Designing a minibinder against a Mesorhizobium Panacea domain protein

A tryptophan, set in a helix among aliphatic and aromatic side chains, is the most distinctive residue of this site. The target is an antitoxin SocA-like Panacea domain-containing protein from an unclassified Mesorhizobium. All structures and binding effects here are computed; none is measured.

Target sequence: MPYVDSRAIANWFIKRARRDGGRALSNMQLQKLVYFAHGWNMALHRHPLIRDEVQAWEFGPVIPTLYRALAPWGPDPVTQPIDAPRENLEPNERDVLEQVYAAYADYPASTLSSLTHRRGTPWERVFEPGRRGVVIPDNVIADYFSGLAEKR

Starting binder: MEVKATLSADGILTIEVDGKPAKLSSSKPGTLTIVIKLDGKKEPILVKVYPDEKKVKVKLPKKAKEVEVKVALLEPDDGESEIITLKVKKKEE

That tryptophan is the target's Trp40. The 93-residue binder faces the site mainly with strands 3 to 5 and their loops. Every mutation is made in the binder, on the parent sequence, meaning the best design so far.

1. Q: Do Y50E and E66K strengthen or weaken the predicted complex? A: They strengthen it, and the mutant becomes the parent sequence. Loop residue Tyr50 has no lasting target contact, Glu50 only grazes target Lys151, and position 66 on strand 6 stays uninvolved. Elsewhere, binder Glu43 gains a hydrogen bond to target Tyr104, and binder Ile83 meets target Glu98. The benefit may be indirect.

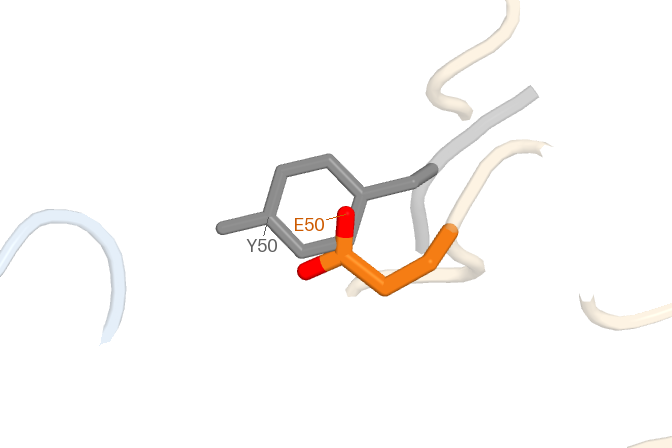
Y50E, with the parent laid onto the mutant's pose and no target residue near enough to draw; close-ups show old side chains gray, new ones orange and target residues blue. Throughout, dashed lines are the polar contacts of just the one model drawn; a bond that most other predictions lack is treated as absent in the text.

2. Q: Is predicted binding lost with T33N, V47Q and L74N? A: No, it's gained, and all three carry forward. On strand 3, Asn33 lies against target Asp95 as well as Gln99. On strand 4, Gln47 keeps valine's contact with target Lys151 and adds hydrogen bonds to the Ala149 backbone and, through its own backbone, to Gln99. Asn74 gives up leucine's contact with target Asp95, and binder Lys37 loses its salt bridge to target Asp106. The added hydrogen bonding may outweigh such losses, though no mutation is tested alone.

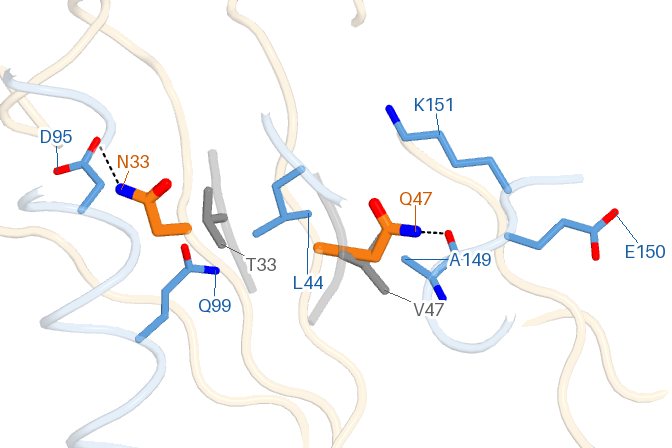
T33N and V47Q with target Asp95, Gln99, Ala149 and Lys151.

3. Q: Would the P44M, K48W mutant outcompete the parent sequence? A: No, it is predicted to lose badly, with no reliable pose. In the parent, loop residue Pro44 rests on target Ala103 and Tyr104, while Lys48 on strand 4 hydrogen-bonds to target His45. Methionine may loosen a loop that proline stiffens, and tryptophan may be too bulky to replace lysine.

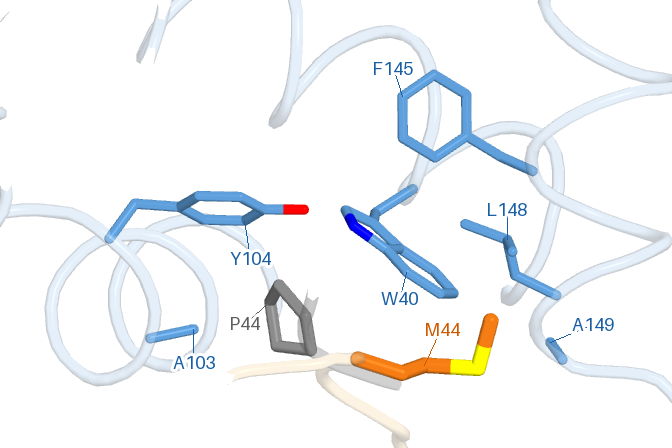
P44M laid onto the parent's pose, with target Trp40, Ala103 and Tyr104.

4. Q: Do S25L, L46G and K57R strengthen or weaken the modelled complex? A: They weaken it greatly, leaving the pose uncertain. The parent's Leu46, on strand 4, nestles against target Trp40, Gln99 and Val100, and glycine would leave that largely greasy patch uncovered. Leucine also cannot supply the side-chain hydrogen bonding of loop residue Ser25, a partner of target Asp95. Binder Lys57 pairs with target Arg152 through backbone atoms, which arginine retains, so K57R seems less suspect.

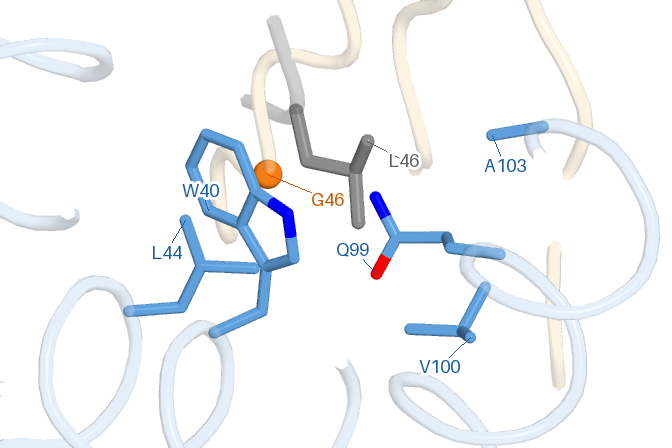
L46G laid onto the parent's pose, with target Trp40, Gln99 and Val100.

5. Q: Is predicted binding lost with Q47Y and K59R? A: Yes, it declines. Tyr47 preserves the hydrogen bonds to target Gln99 and Ala149 but no longer lies against Lys151, perhaps because a rigid ring follows that side chain poorly. On strand 5, Lys59 sits near the like-charged target Arg152; Arg59 stays positive and only brushes it. New contacts with target Glu98 apparently do not compensate.

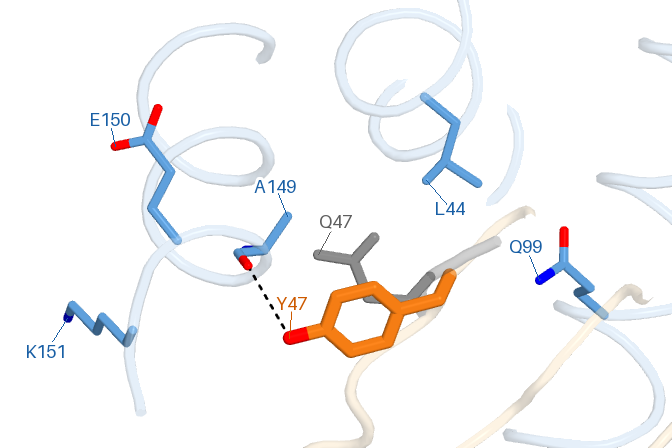
Q47Y with target Gln99, Ala149 and Lys151.

6. Q: Would the E43I, Q47M, K57R mutant outcompete the parent sequence? A: No, it is expected to lose heavily, and no dependable pose emerges. The parent's loop residue Glu43 hydrogen-bonds to target Tyr144 and leans on Leu148. Isoleucine could offer the packing but not the bond. Methionine likewise removes the amide of Gln47, so lost polar groups are a plausible cause.

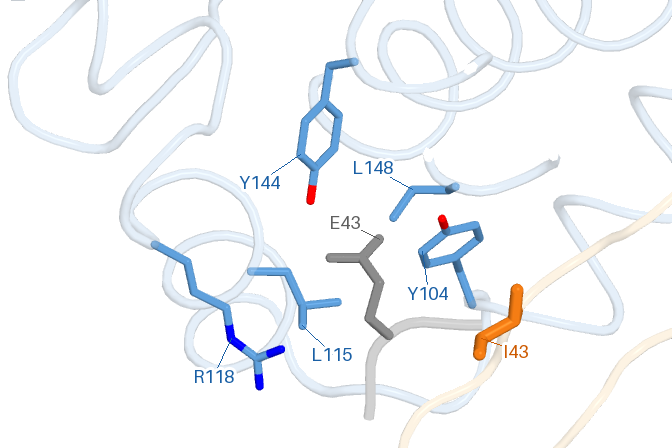
E43I laid onto the parent's pose, with target Tyr104, Tyr144 and Leu148.

7. Q: Do N33F and K37V strengthen or weaken the predicted complex? A: They weaken it sharply, and the binder cannot be placed with confidence. Phenylalanine would bring a large nonpolar ring to where Asn33 meets target Asp95 and Gln99. Further along strand 3, valine lacks the reach and amino group with which Lys37 hydrogen-bonds to target Tyr107 and the Ala103 backbone. Either could be responsible.

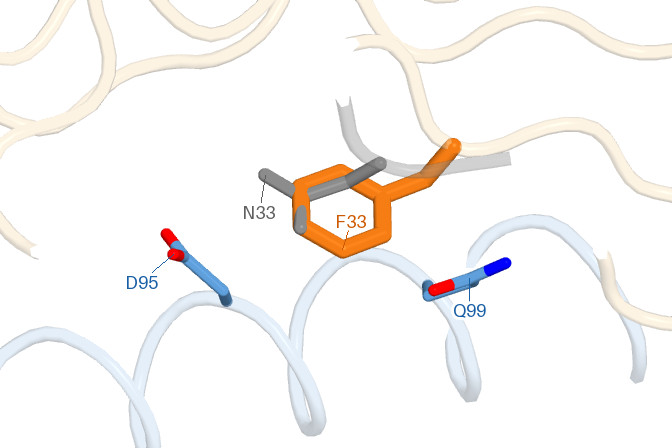
N33F with target Asp95 and Gln99.

8. Q: Is predicted binding lost with V35N and K42S? A: Yes, it falls steeply, with no trustworthy pose. The parent's Val35, on strand 3, sits against target Gln99 and Ala103; asparagine is more polar and less suited to a strand. Loop residue Lys42 bonds to target Tyr107 through its backbone, which serine could also do, so V35N is the likelier cause.

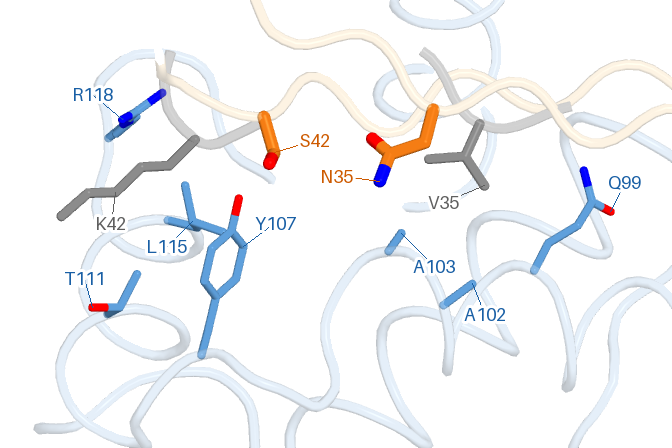
K42S and V35N laid onto the parent's pose, with target Gln99, Ala103 and Tyr107.

9. Q: Would the E43K, L46E mutant outcompete the parent sequence? A: No, it is predicted to fall far behind, without a settled pose. Lysine cannot accept a hydrogen bond from target Tyr144 as Glu43 can. Glutamate at 46 would press a charge against target Trp40 and Val100, probably at a high cost in shed water.

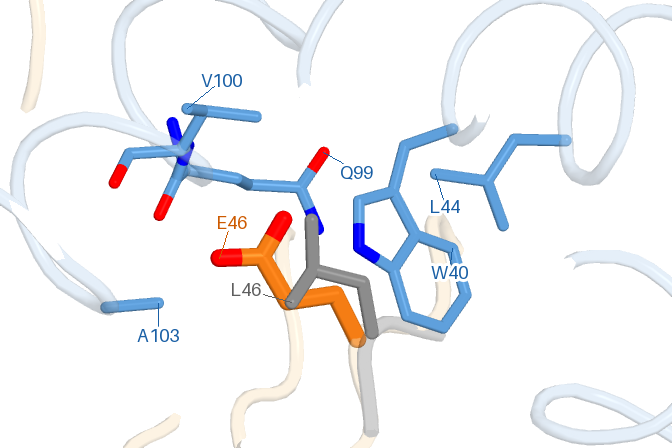
L46E laid onto the parent's pose, with target Trp40, Gln99 and Val100.

10. Q: Do L46A and V56E strengthen or weaken the modelled complex? A: They weaken it severely, and the pose is unresolved. Alanine is nonpolar but probably too short to cover target Trp40 and Val100. Val56, on strand 5, rests against target Lys151 in the parent; glutamate might pair with that charge, but any such benefit fails to rescue the mutant.

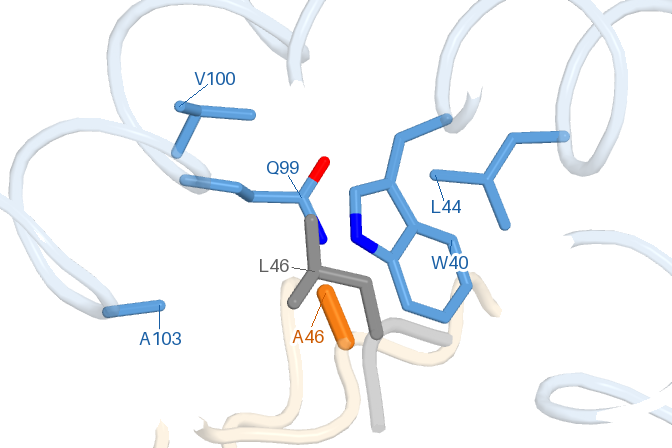
L46A laid onto the parent's pose, with target Trp40, Gln99 and Val100.

11. Q: Is predicted binding lost with S25Y and I45M? A: Yes, it declines. Tyr25 loses serine's hydrogen bond to target Asp95. On strand 4, Ile45 skims target Trp40, Leu148 and Ala149, whereas Met45 makes no lasting contact. Both losses may matter, despite binder Leu46 now reaching target Leu44.

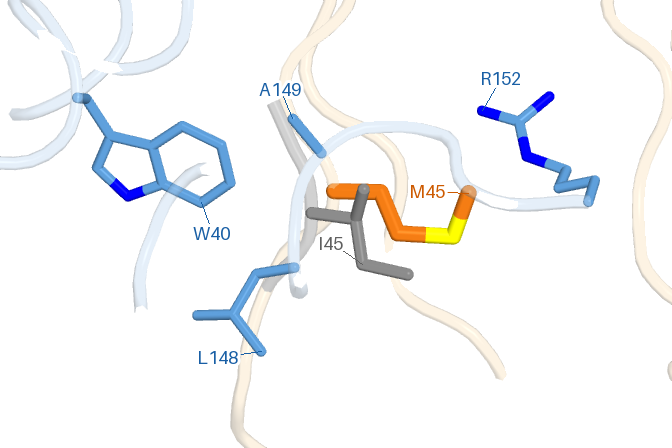
I45M with target Trp40, Leu148 and Ala149.

12. Q: Would the L46Y, E53D mutant outcompete the parent sequence? A: No, it is expected to lose by a wide margin, with no credible pose. Tyrosine may overfill leucine's place beside target Trp40. Loop residue Glu53 forms a salt bridge with target Lys151 in the parent, and aspartate keeps the charge but may fall short.

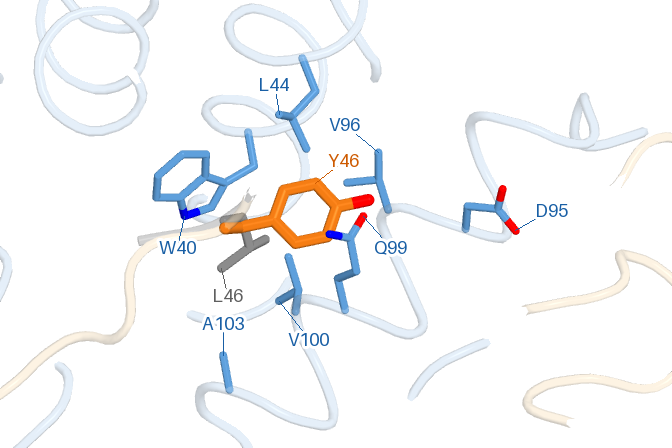
L46Y laid onto the parent's pose, with target Trp40, Gln99 and Val100.

13. Q: Do S25N, E43D and K59V strengthen or weaken the predicted complex? A: They weaken it greatly, leaving the placement in doubt. Valine removes the positive charge near target Arg152, which ought to help. However, Asp43 may be too short to reach target Tyr144, and Asn25 may not reproduce serine's bond to target Asp95.

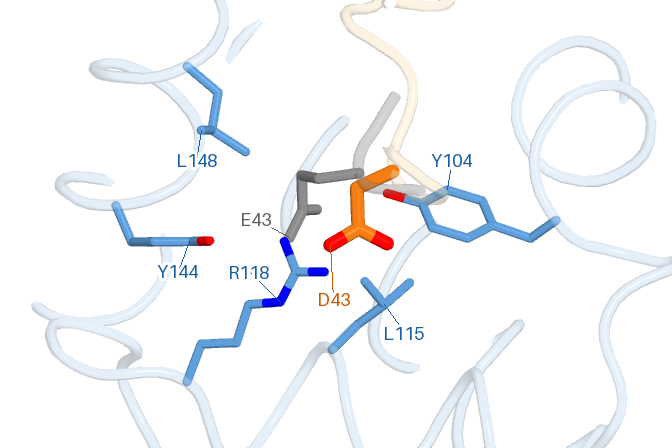
E43D laid onto the parent's pose, with target Tyr104, Tyr144 and Leu148.

14. Q: Is predicted binding lost with E75I and E80D? A: No, it rises greatly, and this mutant becomes the parent sequence. Neither loop position has a lasting target contact before or after. Elsewhere, binder Thr31 hydrogen-bonds to target Asp95, and binder Lys37 regains its salt bridge to target Asp106, packing against Tyr107 instead of bonding to it. The effect seems indirect, and the contacts do not reveal how it arises.

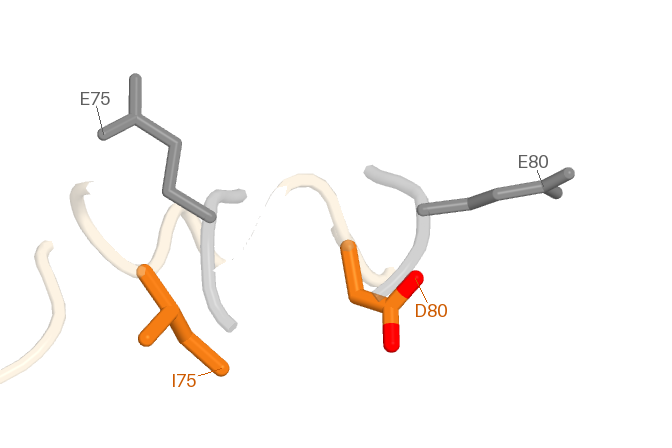
E75I and E80D, with the parent laid onto the mutant's pose and no target residue near enough to draw.

15. Q: Would the K37Y, I45W mutant outcompete the parent sequence? A: No, plausibly it would lose, according to the prediction. Tyr37 keeps lysine's contacts with target Ala103 but loses the Asp106 salt bridge and Tyr107 packing. Trp45 engages more than isoleucine, bonding to the target's Ala149 backbone and touching Lys151. Yet the binder shifts, and its Thr31 and Glu43 lose bonds to target Asp95 and Tyr104. The local gain seems not to repay these losses.

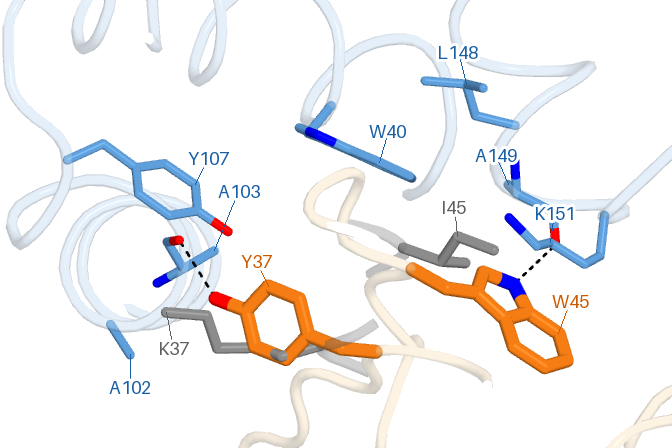
K37Y and I45W with target Ala103, Tyr107, Ala149 and Lys151.

16. Q: Do I12M, T31E and I45V strengthen or weaken the modelled complex? A: They weaken it greatly. On strand 3, Glu31 loses threonine's hydrogen bond to target Asp95, which may repel it. Met12 on strand 2 and Val45 lose faint contacts with target Arg152 and Ala149, respectively. The pose moves, and binder Gln47 lets go of target Ala149 and Lys151.

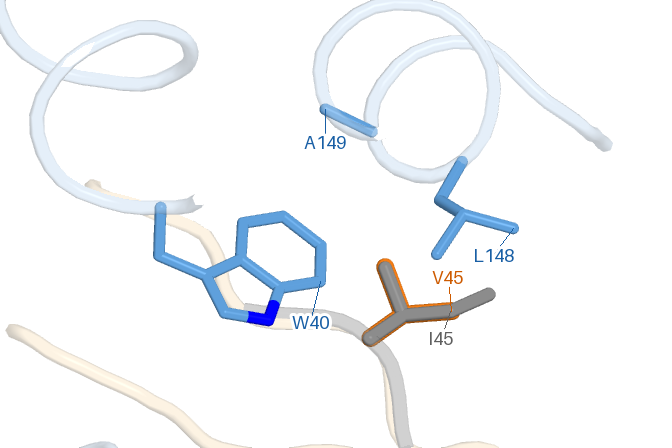
I45V with target Trp40, Leu148 and Ala149.

The best design is mutant 14, carrying T33N, V47Q, Y50E, E66K, L74N, E75I and E80D. Its interface is confidently modelled, and its predicted binding is far better than the starting binder's.

Final sequence: MEVKATLSADGILTIEVDGKPAKLSSSKPGTLNIVIKLDGKKEPILQKVEPDEKKVKVKLPKKAKKVEVKVALNIPDDGDSEIITLKVKKKEE

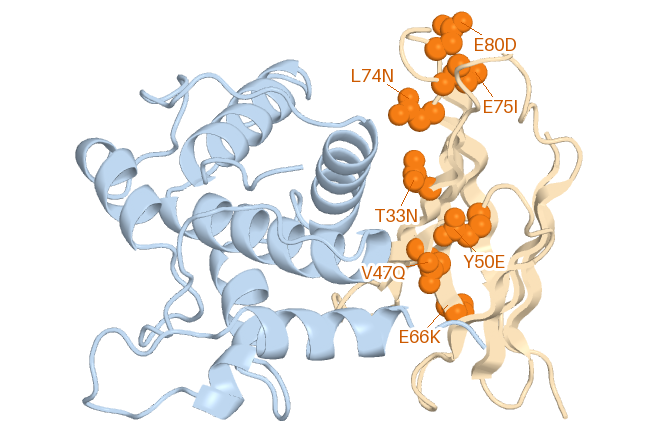
The final complex, with the target pale blue, the binder pale orange and side chains that differ from the start as orange spheres.

What does this target want? Since mutations always come in groups, each preference is an inference. The predictions favor a medium-sized nonpolar side chain, binder Leu46, against target Trp40 and Val100; smaller, charged and aromatic replacements all appear in much poorer mutants. Nearby, they favor compact Val35 and Pro44 over target Ala103, and keeping Ile45.

Around this center, they favor polar groups of suitable length: binder Glu43 for target Tyr104 and Tyr144, Lys37 for target Asp106, Gln47 for target Ala149 and Lys151, and Glu53 for that same lysine. Small neutral polar residues at binder positions 25, 31 and 33 suit the region of target Asp95. Ile75 and Asp80 are favored as a pair, although neither holds the target directly. The predictions argue against acid beside target Asp95, shortening the binder's charged contacts, and putting bulky rings in place of its hydrogen-bonding side chains.